Side-chain changes in a minibinder against FliJ

The target was the flagellar protein FliJ: MNVKSVQLVSDYFKARQQGKDAHATNDQTRLASIRNILIQGKMLRTDEMDYLQRKDSTLYNQAISLSMERQAYKDALQQSRSKADASYYKTFKLMQIAGQLKHGGSEEQLMRVNSIQEAHREFIRSSKYASLRSDGA

The starting binder was: MSELIKELLPDLTEEEPQKQYDFQSKYLKEMGLEEIFNLDDDETFLGAILITRHYAKKYGVDDETAFKMGLAKALQMEKENR

A model of the two together, with the target as the first chain:
């Protein structure tokens, strides 16, 4: 086997592997990007939800559950009578999620924690929160 | 002491938040929960102090016991609502 033949065979396998890696990388990159959005506690856009429904039904169902939990949490925060109430509710909810860490996947529980924290950050920036009394006032 | 804690709990001495942080973080580390519970977030830490005070008053126990009881109750409620 001469040097040119070895080089041509090597070039073929390298090009084939690069093609497979690039294709897999595109799907893996899009799914990883969407997974990172959920890990940050953020809501997905419609095109991202459509992509998950086609490509990863498990993560799609998780995204639906996160959205429902987030909305239920936001509704509970509307019942706050003071800024201290909001802090109490947040920490108590985080304690509940922490209990699941021992019994479930840690990525799922991190998504939940960060979703609650993101929803809470939105609430404390709201005019509703600004109107709440401080316990010390 | 953070400005949020001073505003909402003005009767706390500067030493009380540090004492609470120390026993809460130690216990959370022992339970393997420190990744979920970021006590460096002022709002989360304030909530933990309020929960501790609630349980200490309700059951007449010291703050460390009260914190553990509040955490145990939250874990129980999550399990029951699965």
């Amino acid at each position: 086997m001469n040097v040119k033949s070895v080089q041509l065979v090597s070039d073929y396998f390298k090009a084939r592997q690069q093609g497979k890696d690039a294709h897999a990388t595109n799907d893996q990159t899009r799914l990883a990007s969407i997974r990172n959005i959920l890990i940050q506690g953020k809501m997905l856009r419609t095109d991202e939800m459509d992509y998950l429904q086609r490509k990863d039904s498990t993560l799609y169902n998780q995204a639906i559950s996160l959205s429902m939990e987030r909305q239920a949490y936001k509704d509970a925060l509307q019942q706050s009578r003071s800024k201290a109430d909001a802090s109490y509710y947040k920490t108590f909810k985080l304690m509940q999620i922490a209990g699941q860490l021992k019994h479930g996947g840690s990525e799922e529980q991190l998504m939940r924690v960060n979703s609650i924290q993101e929803a809470h950050r939105e609430f404390i920036r709201s005019s509703k929160y600004a109107s709440l009394r401080s316990d010390g006032a | 002491m953070s400005e949020l804690i001073k505003e909402l709990l003005p009767d706390l001495t500067e030493e009380e938040p540090q004492k609470q942080y120390d026993f809460q973080s130690k216990y959370l580390k022992e339970m393997g929960l420190e990744e979920i519970f970021n006590l460096d977030d002022d709002e989360t830490f304030l909530g933990a102090i309020l929960i501790t005070r609630h349980y200490a008053k309700k059951y007449g126990v010291d703050d460390e016991t009260a914190f553990k009881m509040g955490l145990a109750k939250a874990l129980q409620m999550e399990k029951e609502n699965r």

All structures and binding outcomes here were computed predictions, and experiments might show something different.

What the binder changes F37Y, I51M and Y55M produced together was far weaker predicted binding than the starting template. In the template, loop residue F37 lay against target T91, L94, M95 and A98. On helix 3, I51 met target Y88, T91, F92 and M95, while Y55 grazed Y88 and F92. The mutant could not be placed reliably, and no single change could be blamed.

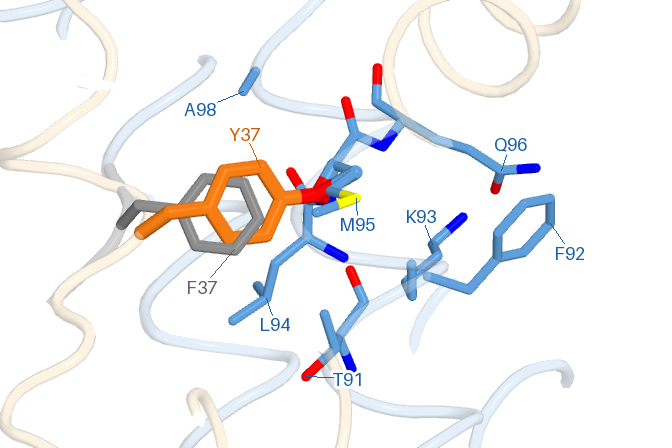
F37Y near target T91, L94, M95 and A98, with the old side chain gray, the new one orange and target residues blue. In every panel, a dashed line is a polar contact in that particular model; a bond that most other predictions lack is treated as absent in the text.

H54K was flagged as probably indistinguishable from the template in predicted binding. On helix 3, lysine kept histidine's packing against target Y88 and added a hydrogen bond to it. That brought no clear advantage, so H54 stayed.

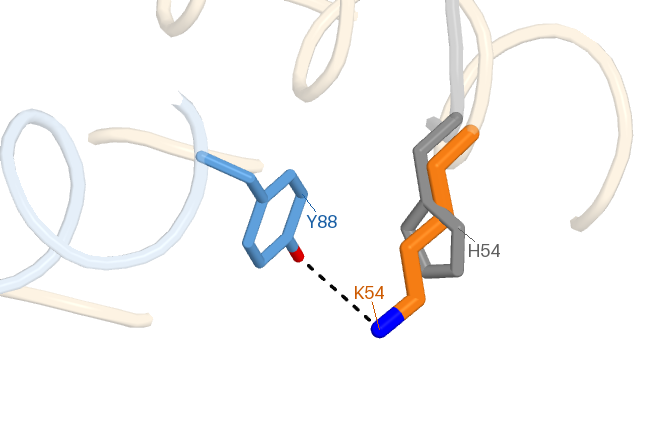
H54K beside target Y88.

As long as L75Q was included, the binder was predicted to outbind the template by a wide margin. Both side chains on helix 4 rested against target G99, so the contacts did not explain the gain. Perhaps a polar amide suited a partly exposed site better than leucine. This mutant became the template.

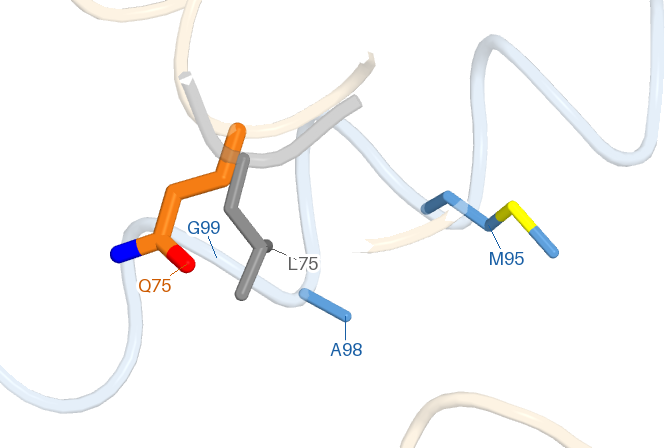
L75Q near target M95, A98 and G99.

As far as predicted binding went, R82M was neutral. The binder's terminal arginine had only brushed target Q100, whereas methionine packed against it. Closer contact at a chain end apparently mattered little, and the change was dropped.

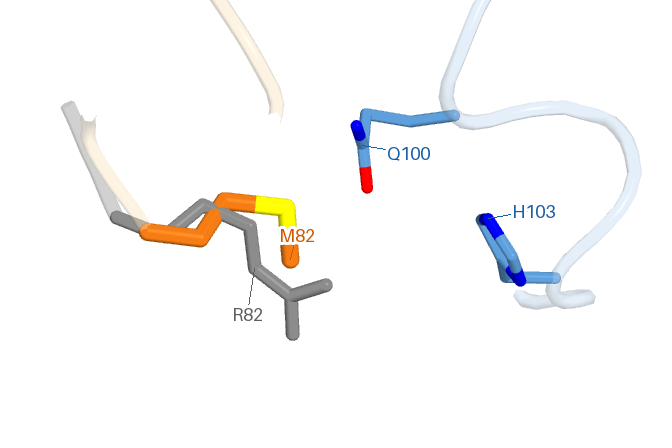
R82M near target Q100 and H103.

Here is what E78R did: it sharply lowered predicted affinity. E78 on helix 4 had packed against target Q96 and Q100 and formed a salt bridge with target R112. The mutant had no dependable pose, plausibly because reversing the charge turned attraction into repulsion.

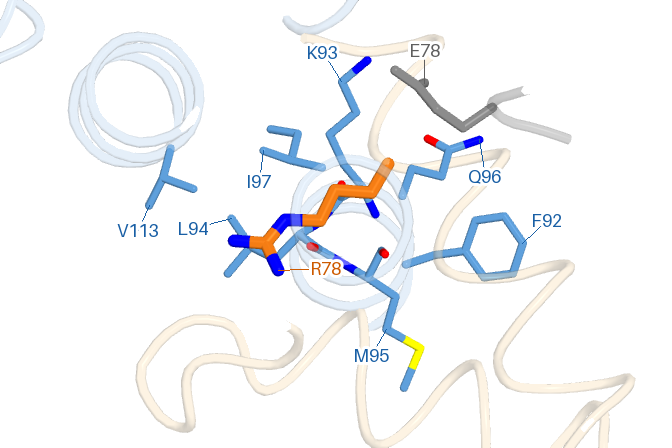
E78R laid onto the template's pose, near target F92, M95 and Q96.

What Y55W produced was weaker predicted binding. Tyrosine had skimmed target Y88 and F92, and tryptophan skimmed only Y88. Binder E43 gained a hydrogen bond to target Y129 but lost packing against S87. The larger ring may have shifted helix 3 without improving its fit.

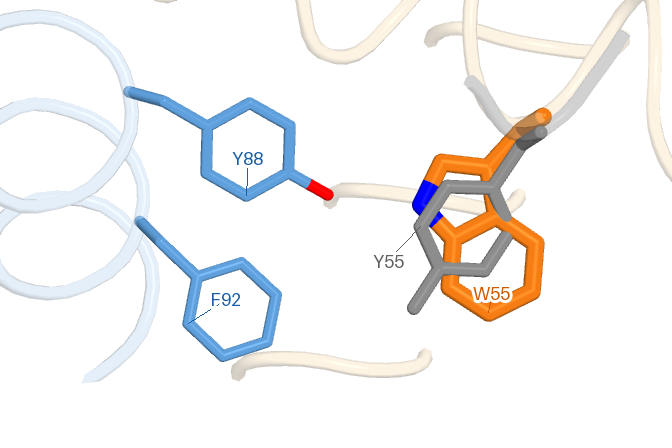
Y55W beside target Y88 and F92.

I36M was flagged as probably level with the template in modelled affinity. This loop position kept target L101 and V113 while exchanging A98 for Q109 and L110. The longer, flexible methionine seemed to trade one patch for another, and I36 was retained.

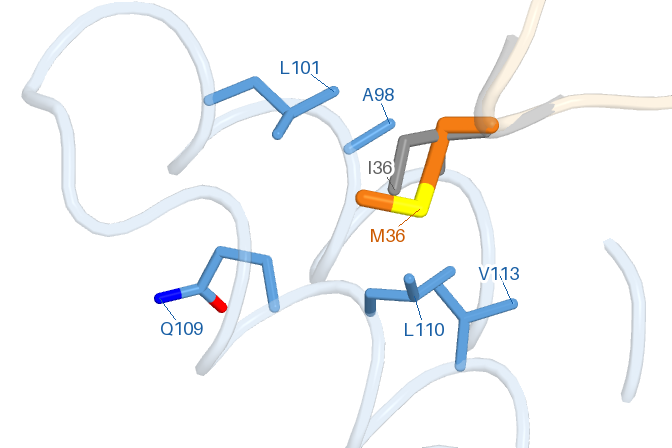
I36M among target A98, L101, Q109, L110 and V113.

With G32S included, the binder was expected to fall far short of the template. This loop glycine had made only glancing contact with target L101, and the mutant had no reliable pose. Glycine allows backbone angles that other residues disfavor, which the loop may have needed.

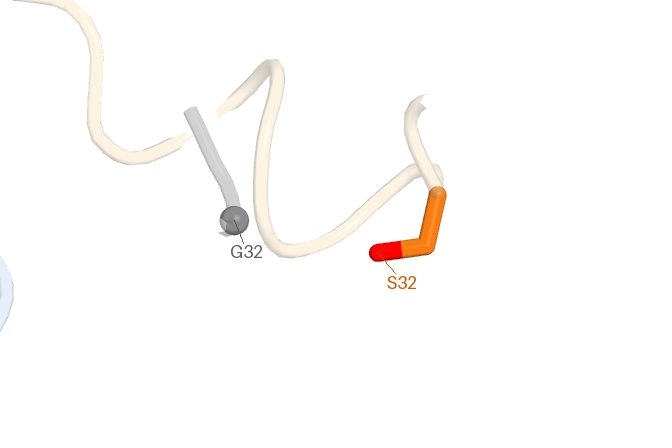
G32S laid onto the template's pose, with no target residue close enough to draw.

For predicted binding, G70M with K73Y was strongly detrimental. Both helix 4 positions had grazed target F92, and G70 also grazed target M95. No convincing complex emerged. Added bulk may have held the helices apart, though the effects of the changes could not be separated.

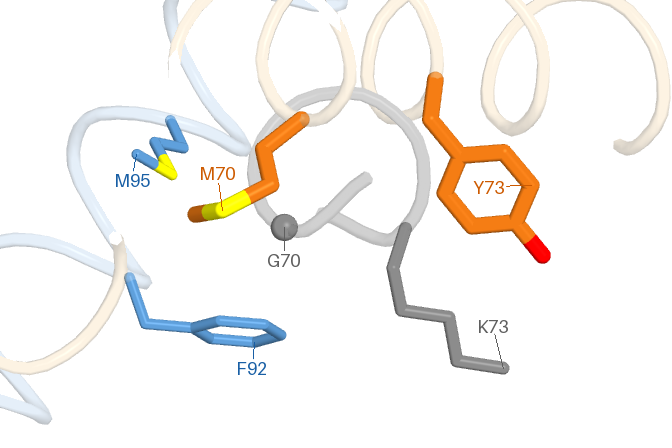
G70M and K73Y near target F92 and M95.

Here is what G47N did: it greatly reduced computed affinity. G47 on helix 3 had lightly touched target S87, Y88 and T91, and the mutant could not be placed with confidence. A glycine facing another helix can permit a close approach, so there was probably no room for asparagine.

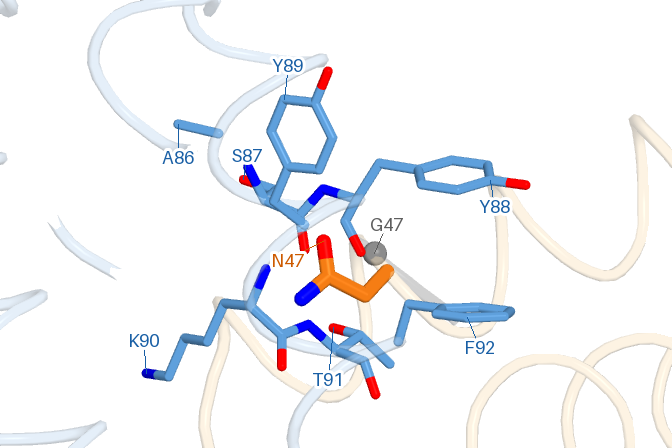
G47N laid onto the template's pose, near target S87, Y88 and T91.

What L50V, K73M and E78Q produced was much weaker predicted binding, with no trustworthy pose. L50 on helix 3 had packed against target A84 and Y88, and K73 had brushed target F92. Valine has a shorter reach than leucine, and glutamine could not keep E78's salt bridge to target R112. Either might have contributed, but neither was isolated.

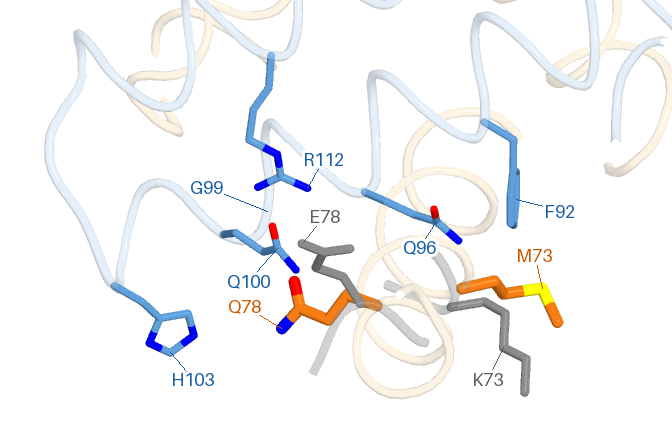
E78Q and K73M near target F92, Q96, Q100 and R112.

F37N with E43Q was flagged as probably far looser than the template in the predictions, and its pose was uncertain. Asparagine removed a nonpolar ring from target T91, L94 and M95. E43 on helix 3 had hydrogen-bonded to target S87 and H120 and lain against K90, so losing its charge might also have mattered.

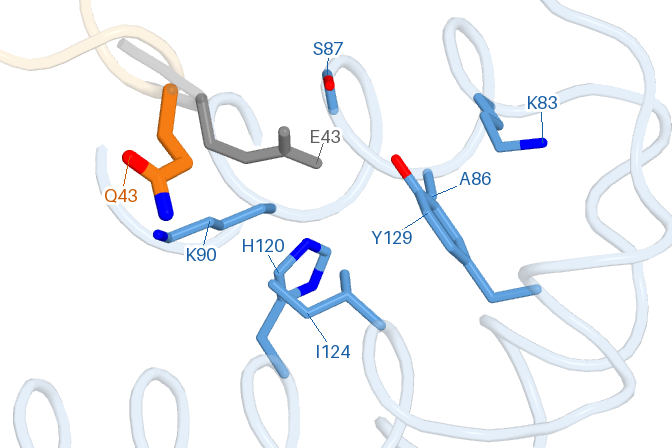
E43Q laid onto the template's pose, near target S87, K90 and H120.

As long as M77L and R82N were both included, the binder was expected to outbind the template. Leucine on helix 4 kept methionine's contact with target F92, while the terminal asparagine gave up a faint contact with target Q100. The less flexible leucine may have suited the aromatic ring, but the credit belonged to the pair. Both were carried forward.

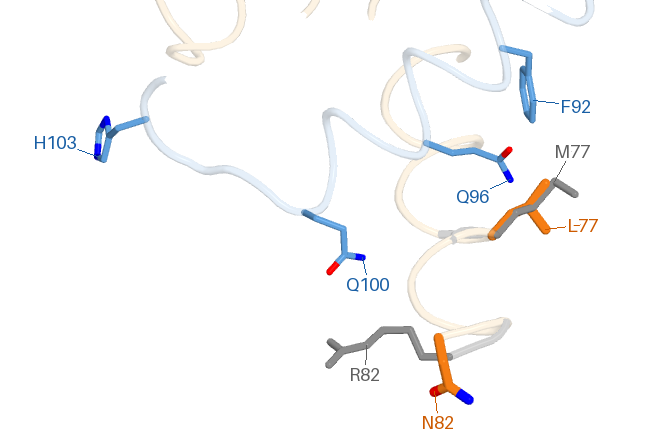
M77L and R82N near target F92, Q96, Q100 and H103.

As far as modelled binding went, F37N alone was severely detrimental. The packing against target T91, L94 and M95 gave way to an uncertain pose, probably because a small polar amide matched this largely nonpolar patch poorly. This change could therefore have accounted for the earlier loss alongside E43Q.

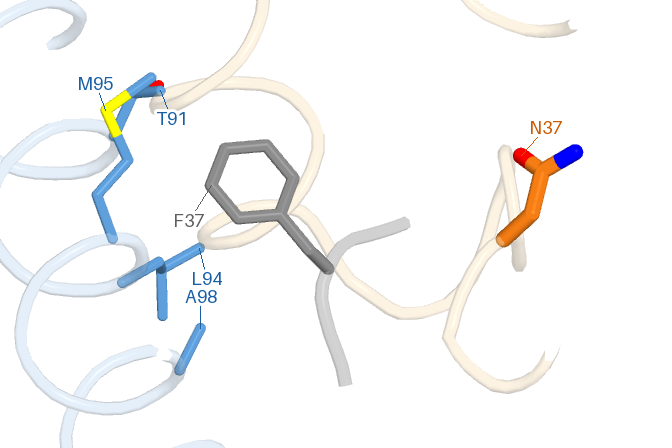
F37N laid onto the template's pose, near target T91, L94, M95 and A98.

Here is what T44Q did: it lowered predicted affinity. This helix 3 position kept its backbone hydrogen bond to target T91 and gained packing against L94. Binder I36 also reached target A98, and binder E43 exchanged packing for a salt bridge with target K90. These apparent gains left the loss unexplained.

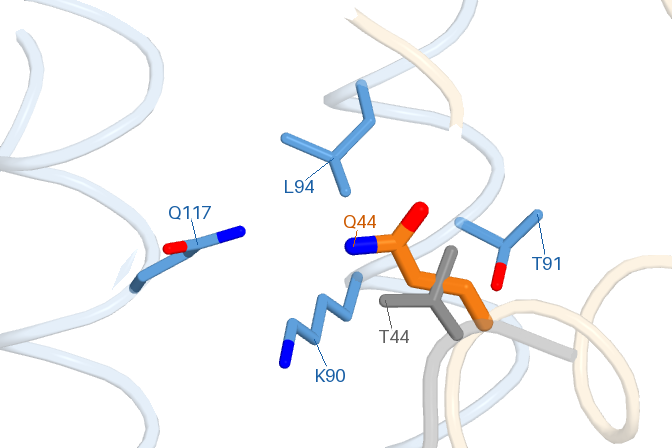
T44Q near target K90, T91, L94 and Q117.

What G47I produced was far weaker computed binding. Glycine's light contact with target S87, Y88 and T91 again gave way to an unreliable pose. Polar and nonpolar replacements had now fared alike, suggesting that the problem was size.

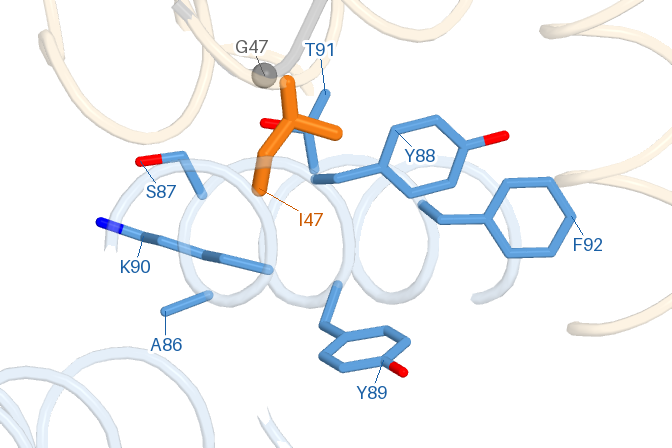
G47I laid onto the template's pose, near target S87, Y88 and T91.

The mutant combining G47M, L71W and E78Y was flagged as probably much looser than the template in modelled binding. It replaced the same glycine, enlarged a helix 4 residue resting on target M95, and removed the charge paired with target R112. No credible pose emerged. Earlier mutants cast suspicion on positions 47 and 78, leaving the effect of L71W unknown.

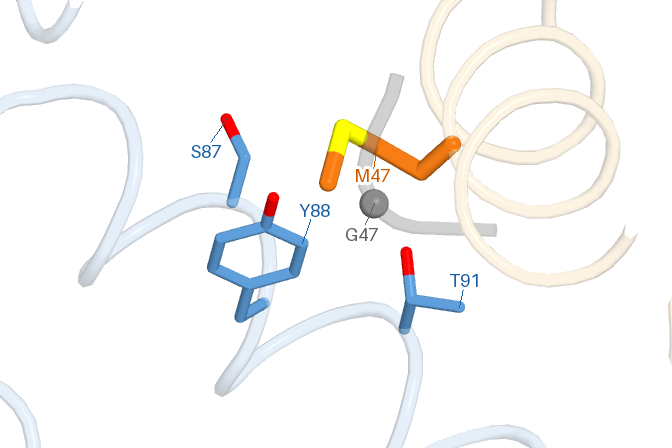
G47M near target S87, Y88 and T91.

With F37I included, the binder was predicted to outbind the template. Isoleucine kept target L94 and M95 but released T91, while neighboring binder I36 gained target A98. Set beside F37N, this suggested that the site needed nonpolar packing but no aromatic ring. The mutant became the template.

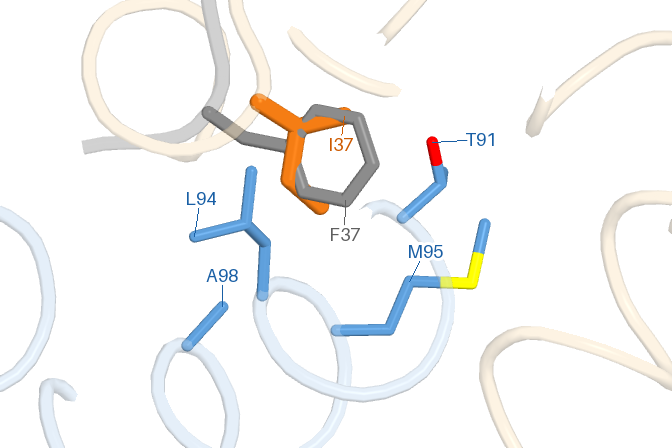
F37I near target T91, L94, M95 and A98.

As far as predicted binding went, the combination of E7N, L46N and L71F was beneficial. On helix 1, E7 had grazed target S134, whereas N7 packed against target D135. Nearby, binder L4 took over target K83 and S134 from binder L8 and also gained A84. N46 on helix 3 had less contact with target S87 than leucine had. F71 kept target M95 and added A98, plausibly covering more nonpolar surface, though no change was tested alone. All three were kept.

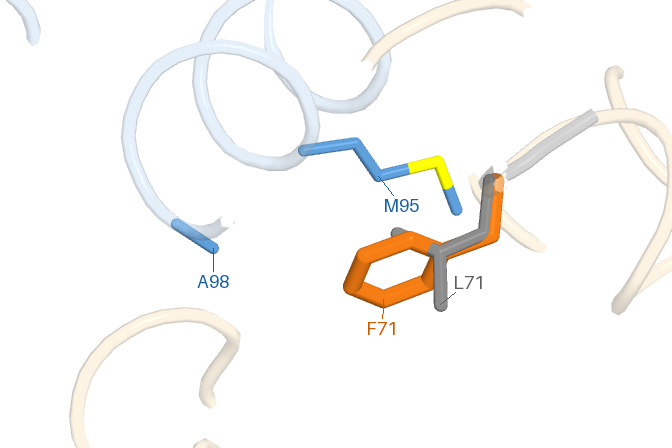
L71F beside target M95 and A98.

The best design overall carried E7N, F37I, L46N, L71F, L75Q, M77L and R82N, and was predicted to bind far better than the start: MSELIKNLLPDLTEEEPQKQYDFQSKYLKEMGLEEIINLDDDETFNGAILITRHYAKKYGVDDETAFKMGFAKAQQLEKENN

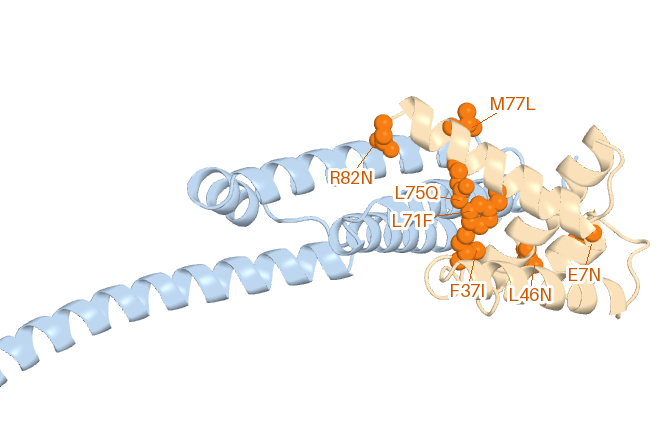
The whole final complex, with the target pale blue, the binder pale orange and side chains that differ from the start as orange spheres.

Against FliJ, the predictions favored a nonpolar core over target Y88, F92, L94, M95, A98 and L101, supplied by binder I36, I37, I51, F67, F71, A74 and L77. Position 37 did best with a branched aliphatic side chain. Around the core they favored polar binder residues: glutamine at 75 against target G99, and an acidic residue at 78 opposite target R112. The best design also kept binder D41 paired with target K90 and binder E43 hydrogen-bonded to target S87 and H120, although neither was tested alone.

The predictions disfavored replacing binder G32 or G47, putting asparagine at 37, reversing the charge at 78, and introducing the larger Q44 or W55. Bulk at G70 was suspect too, though tested only with another change. Added contacts did not reliably improve predicted binding, and some of the least tolerant positions were glycines that scarcely met the target.